Changing a nanobody against an AraC/XylS-type protein

The surface this nanobody covers is made of several short stretches of helix, a connecting loop and the start of the target's chain, with nonpolar side chains scattered among polar and acidic ones. It belongs to an HTH araC/xylS-type domain-containing protein from Oleiphilus sp. HI0043. All structures and outcomes here come from a prediction model rather than measurement, and real binding may differ.

The target sequence is: MPLEWKAITCVSADPVTAEMAAQQCKNELNRLMESRTLSDKVNELILSSVQFELSLEQTAKTLYMSKSTLIRKLKQEGKTFKLLMEDAKKKNAQYLLKKTDQKIDVIALQLGYEDVSNFGRSFKRWFGCAPSQYREG

The starting nanobody is: QVQLVESGGGLVQAGGSLRLSCAASGSTSGIRSVGWYRQAPGKERELVAAIIFIFNATYYADSVKGRFTISRDNAKNTVYLQMNSLKPEDTAVYYCAANDPYRFQVYWGQGTQVTVSS

The two are predicted to dock like this:
Amino acid sequence: MPLEWKAITCVSADPVTAEMAAQQCKNELNRLMESRTLSDKVNELILSSVQFELSLEQTAKTLYMSKSTLIRKLKQEGKTFKLLMEDAKKKNAQYLLKKTDQKIDVIALQLGYEDVSNFGRSFKRWFGCAPSQYREG
Amino acid sequence: QVQLVESGGGLVQAGGSLRLSCAASGSTSGIRSVGWYRQAPGKERELVAAIIFIFNATYYADSVKGRFTISRDNAKNTVYLQMNSLKPEDTAVYYCAANDPYRFQVYWGQGTQVTVSS
């Protein structure tokens, strides 16, 4: 279930105060996300990102861990960041194609593709047909 | 429905500063993030900065790191882009985009022009 419109504030100019503030922000995030698996937290971050523009490094930093730790823990859940990102994009593409009349180039942009050709290539790899064919079928 | 209104653009000399505002109105409770994009003539639109609300996470393009700061005023439903040490290559139309992932919607403002002269 998505969290409300509250933000966790983590910024300070004093090094000692910054360390304490960072720990407080980590504790607040852990409390808000307590019942979720790491994969669920990563999915929430992916879905909350603007146009799916989110890197593995940014994700690890946001979750207060190293990139190598994030990779290892996701693997323990049978996941990778790439797989989670692709799965989120697949689900959004299916919804937008079937439940809306948005133009395919608008959908491509919303999913973080530079152009329709790149989106079409990914979509064919995922589903075996072009986005326009999927919308019709 | 969500409406986004950008403001704060204009003409400024190199080395100067501007603060852009993105004010959201309407059904804003589902918005989880806001991004600032820019598009120069003949160029692709590019993400400049983003803030993801629940994680209080901020992201910047390498070309603007250390010069631009994105921030949010929750009480006013407004996201700001503070742009310092502006360069002529920052000249572009700046757009804000708001993501409501549970409605599968990205809302766009109409844009505000930023022109940085030598």

Residues are numbered sequentially along each chain, not by an antibody scheme. Each mutant is compared with the parent, meaning the best design so far.

The first mutant combines F53->H in CDR2 with F104->L in CDR3. In the parent, F53 rests against target W5, while F104 lies on target N92 and Y95 and hydrogen-bonds through its backbone to target Q110. The mutant ranks far lower. It has no reliable placement on the target, perhaps because both replacements offer less nonpolar surface, though their effects cannot be separated.

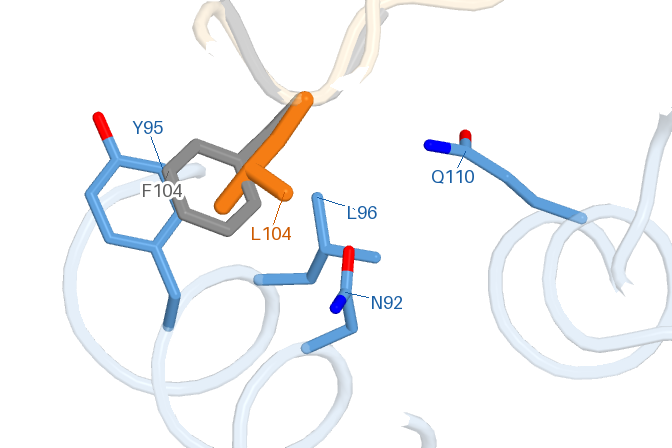
F104->L, overlaid on the parent's pose near target N92, Y95 and Q110, with the old side chain gray, the new one orange and target residues blue. Here and below, any dashes link polar atoms that lie close in one sampled model; the discussion ignores those that don't recur across predictions.

G30->F changes a CDR1 glycine that has no steady contact with the target. This is predicted to be very damaging, and the model can no longer position the nanobody with confidence. The loop may need glycine's flexibility or lack room for a ring.

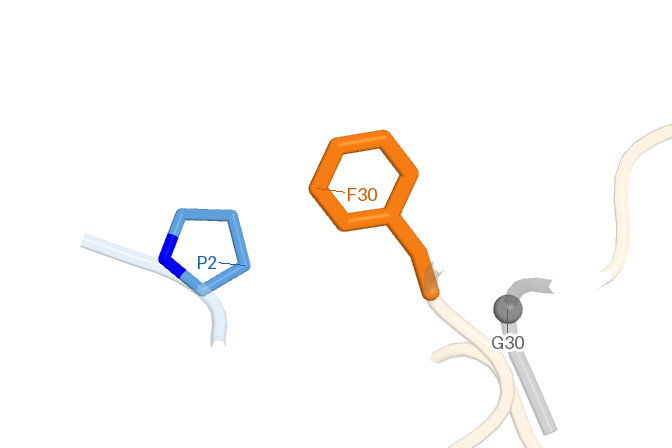
G30->F beside target P2.

F104->Y adds a hydroxyl to the CDR3 ring that lies on target N92 and Y95. The change is expected to enhance affinity, and this mutant becomes the parent. Tyrosine keeps the same packing and the backbone hydrogen bond to target Q110, so the contacts do not explain the gain. A more polar ring tip may suit these partly polar surroundings.

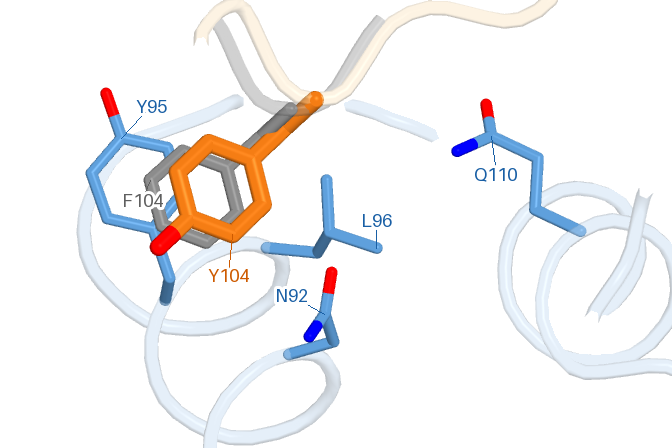
F104->Y with target N92, Y95, L96 and Q110.

Next door, Q105->P replaces a residue that only grazes target Q102. It is computed to be strongly unfavorable. No convincing complex emerges, possibly because proline restricts the backbone and removes its amide hydrogen right beside the binder's Y104.

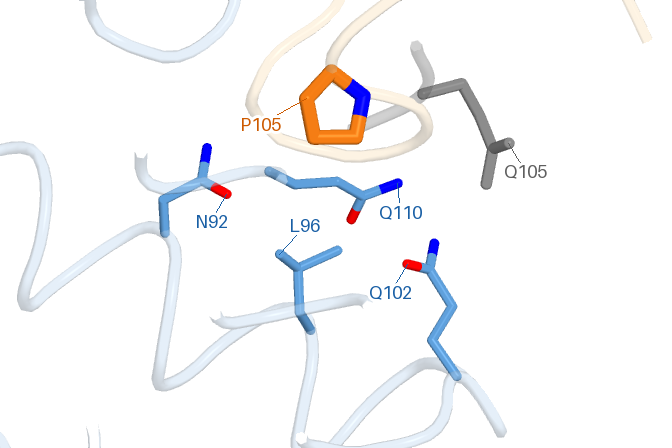
Q105->P near target N92, L96, Q102 and Q110.

N99->G removes a CDR3 side chain that hydrogen-bonds to the backbone of target L47 and S49. The mutant ranks far below the parent, and its placement is uncertain. Glycine probably leaves a gap against the target and loosens CDR3.

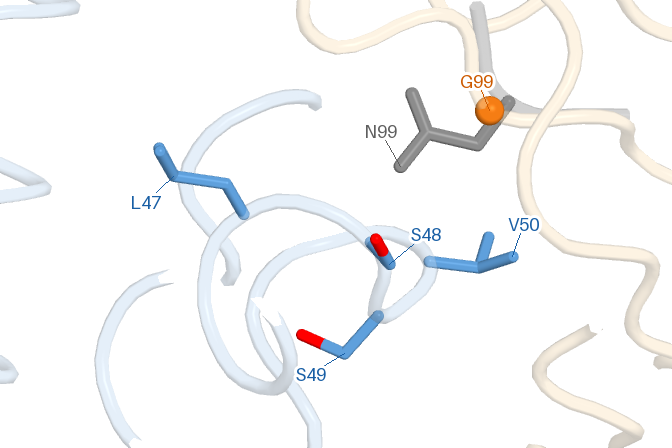
N99->G alongside target L47, S48, S49 and V50.

T28->R and A57->P come together. In CDR1, T28 makes no lasting target contact, while A57 in CDR2 touches target T62. The pair is predicted to be advantageous, and both changes pass into the new parent.

R28 still has no steady partner and P57 stays on target T62, but the nanobody shifts. Its R32 gains a salt bridge to target E44, and its L47 and A50 settle against target V50. In exchange, binder Y37 loses a hydrogen bond to target E53, while binder I52 and F55 leave target L45 and E44, respectively. Proline may stiffen CDR2 in a useful shape, but neither change can be credited alone.

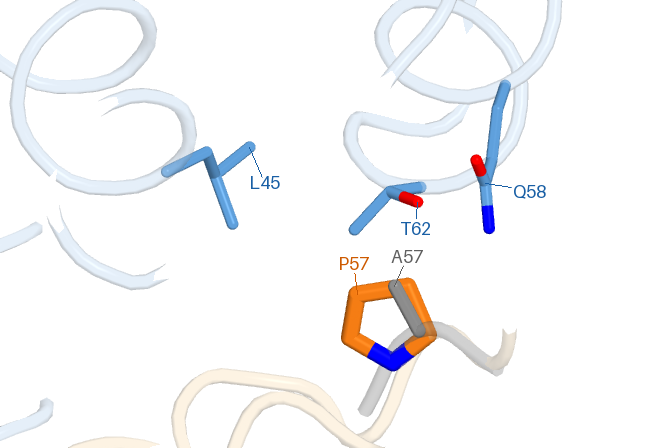
A57->P near target L45, Q58 and T62, with the old binder overlaid on the new pose.

Y102->F takes the hydroxyl from a CDR3 tyrosine that hydrogen-bonds to target E44 and sits against target P2, W5, E44 and L47. Affinity is expected to fall, so tyrosine stays. The phenylalanine merely brushes target M1 and L47, which suggests that the hydrogen bond holds the whole ring in place.

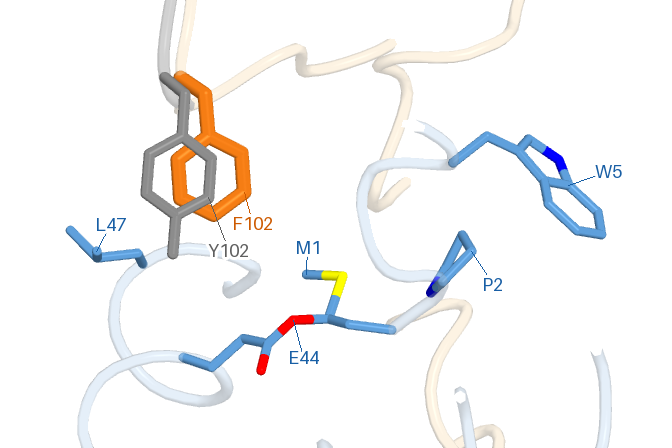
Y102->F among target M1, P2, W5, E44 and L47.

N99->V returns to the CDR3 asparagine, which in the current parent has no steady target contact. This mutant ranks higher and becomes the parent. The new valine meets target V50. With the asparagine's earlier hydrogen bonds already gone, a compact nonpolar side chain probably costs little and adds packing that glycine could not supply.

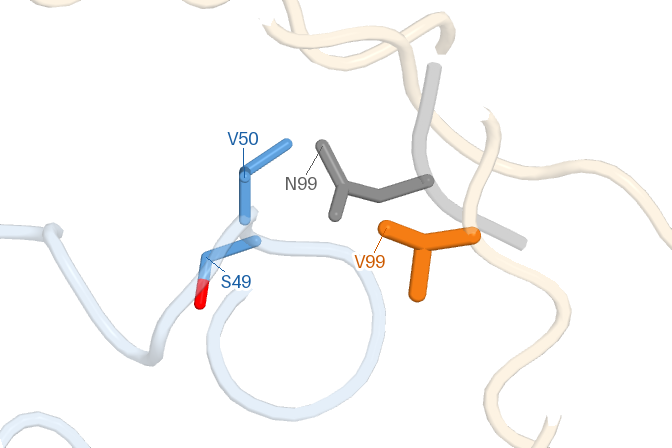
N99->V beside target S49 and V50.

Y104->G strips away the CDR3 ring that covers target N92 and Y95. The change is computed to be highly unfavorable, leaving no dependable binding pose. Since phenylalanine and tyrosine both support a complex, the ring's broad contact with this helix is probably an anchor.

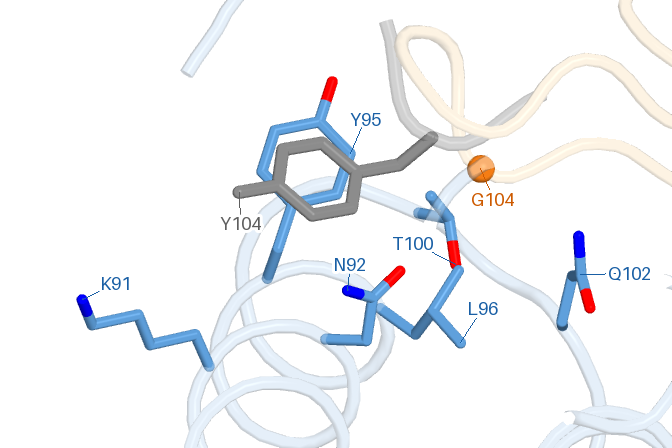
Y104->G facing target K91, N92, Y95 and L96.

R32->K alters the CDR1 arginine that forms a salt bridge with target E44 and leans on target S48. The swap is predicted to be tolerated, ranking about level with the parent, which is kept. Lysine retains the contact with target S48 but not the salt bridge, so that particular bridge seems to contribute little.

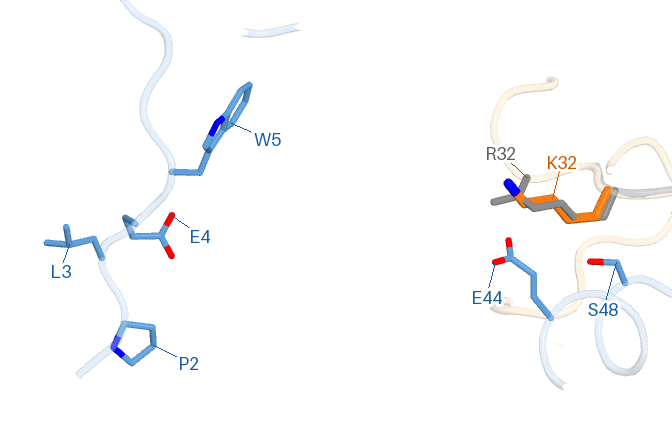
R32->K near target W5, E44 and S48.

F55->D puts an acid in place of the CDR2 ring that nestles against target L29 and T62. A large reduction in affinity is expected. The model finds no trustworthy arrangement, plausibly because aspartate cannot cover the leucine as a ring does and pays to shed water there.

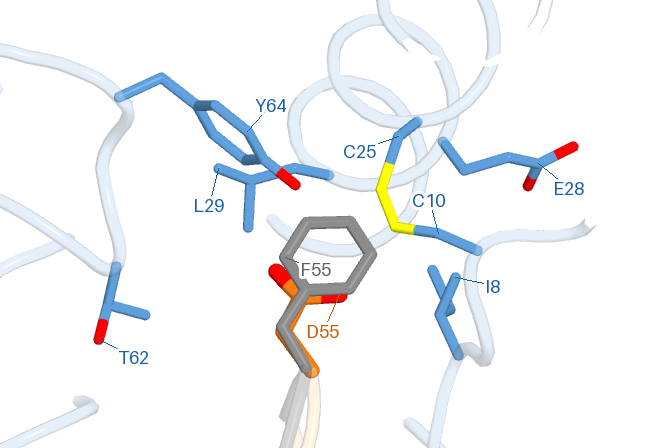
F55->D, overlaid on the parent's pose, with target E28, L29, T62 and Y64.

S33->Q lengthens a CDR1 residue that hydrogen-bonds to the backbone of target S48. It ranks much lower, with no well-defined complex. Glutamine can also form hydrogen bonds, but it is probably too long for a spot so near the target's main chain.

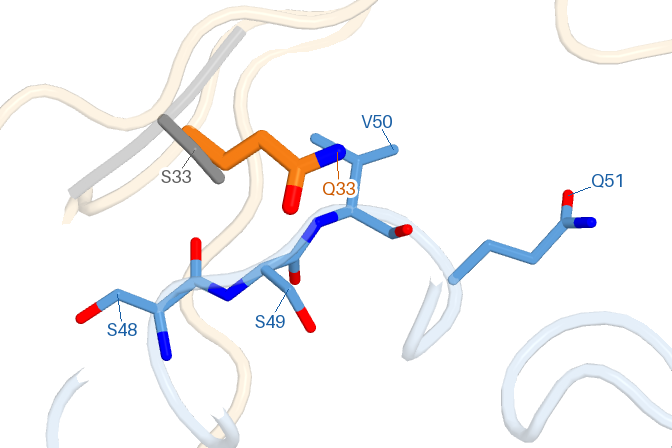
S33->Q, overlaid on the parent's pose beside target S48, S49, V50 and Q51.

Another mutant pairs S33->D with Y104->Q, changing both the serine bonded to target S48 and the ring on target N92 and Y95. Together they are predicted to be severely damaging. The nanobody's position becomes unclear, and either the new charge or the missing ring could be responsible.

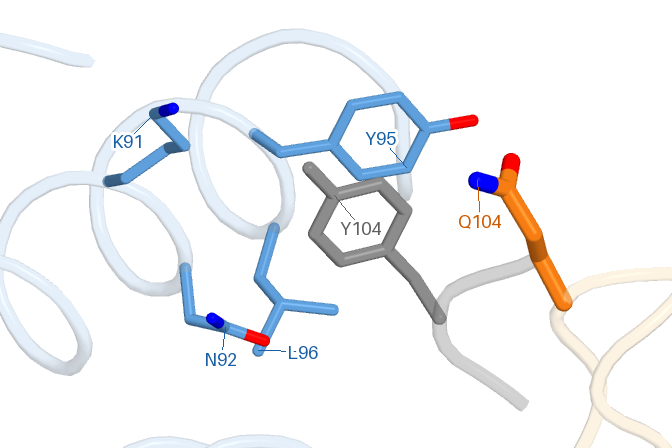
Y104->Q, overlaid on the parent's pose, with target K91, N92, Y95 and L96.

S33->D alone replaces the serine at the backbone of target S48 while leaving binder Y104 intact. This too ranks far lower and yields no reliable pose. Aspartate normally cannot donate a hydrogen bond as serine does, and its charge may be costly to bury. This change is enough to account for the previous result, so the effect of Y104->Q remains unknown.

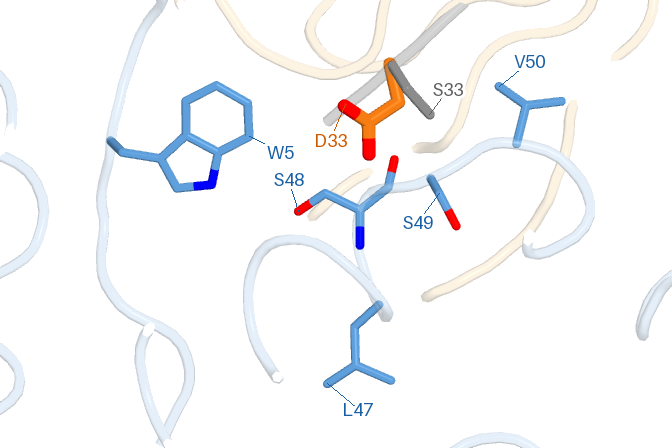
S33->D, overlaid on the parent's pose near target L47, S48, S49 and V50.

Y102->R and Y104->L replace two CDR3 tyrosines at once. Y102 hydrogen-bonds to target E44 and rests on it and on target L47, while Y104 covers target N92 and Y95. The combination is computed to be very unfavorable, and no clear binding mode remains. Losing the flat rings is a likely cause, though the share of each is unresolved.

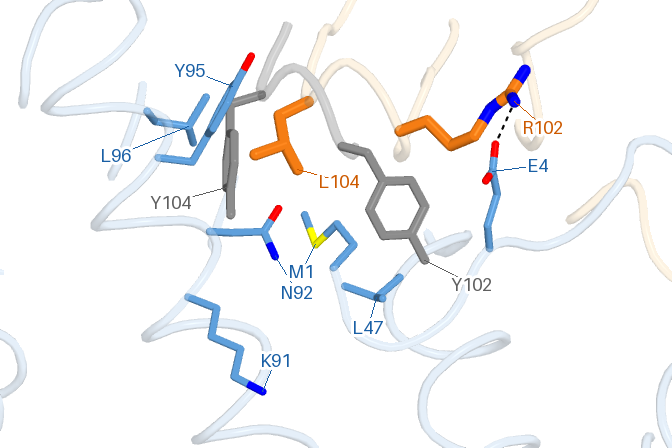
Y102->R and Y104->L with target E4, L47, N92 and Y95.

The best design carries T28->R, A57->P, N99->V and F104->Y. It ranks far higher than the starting nanobody, and its interface is predicted with confidence.

Its sequence is: QVQLVESGGGLVQAGGSLRLSCAASGSRSGIRSVGWYRQAPGKERELVAAIIFIFNPTYYADSVKGRFTISRDNAKNTVYLQMNSLKPEDTAVYYCAAVDPYRYQVYWGQGTQVTVSS

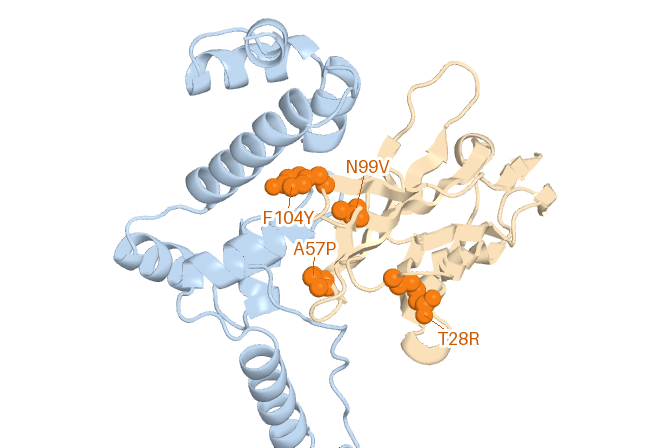
The final complex, with the target pale blue, the binder pale orange and the side chains that differ from the start as orange spheres.

The predictions favor a binder that spreads aromatic rings across this target. Binder position 104 does best with tyrosine on target N92 and Y95, position 102 with a tyrosine whose hydroxyl reaches target E44, and position 55 with a nonpolar ring on target L29 and T62. Binder F53 stays on target W5, although it is never changed alone.

Around target S48 to V50, compact side chains are favored: serine at binder position 33 for the backbone hydrogen bond, and valine at 99 against target V50, which binder Y37, L47 and A50 also touch. Binder position 32 accepts arginine or lysine, and R28 and P57 are supported only as a pair.

In the binder, the predictions argue against glutamine or aspartate at 33, aspartate at 55, phenylalanine at 102, and glycine at 99 or 104. They also disfavor phenylalanine at 30 and proline at 105, where residues with little target contact may still set the shape of the binding loops.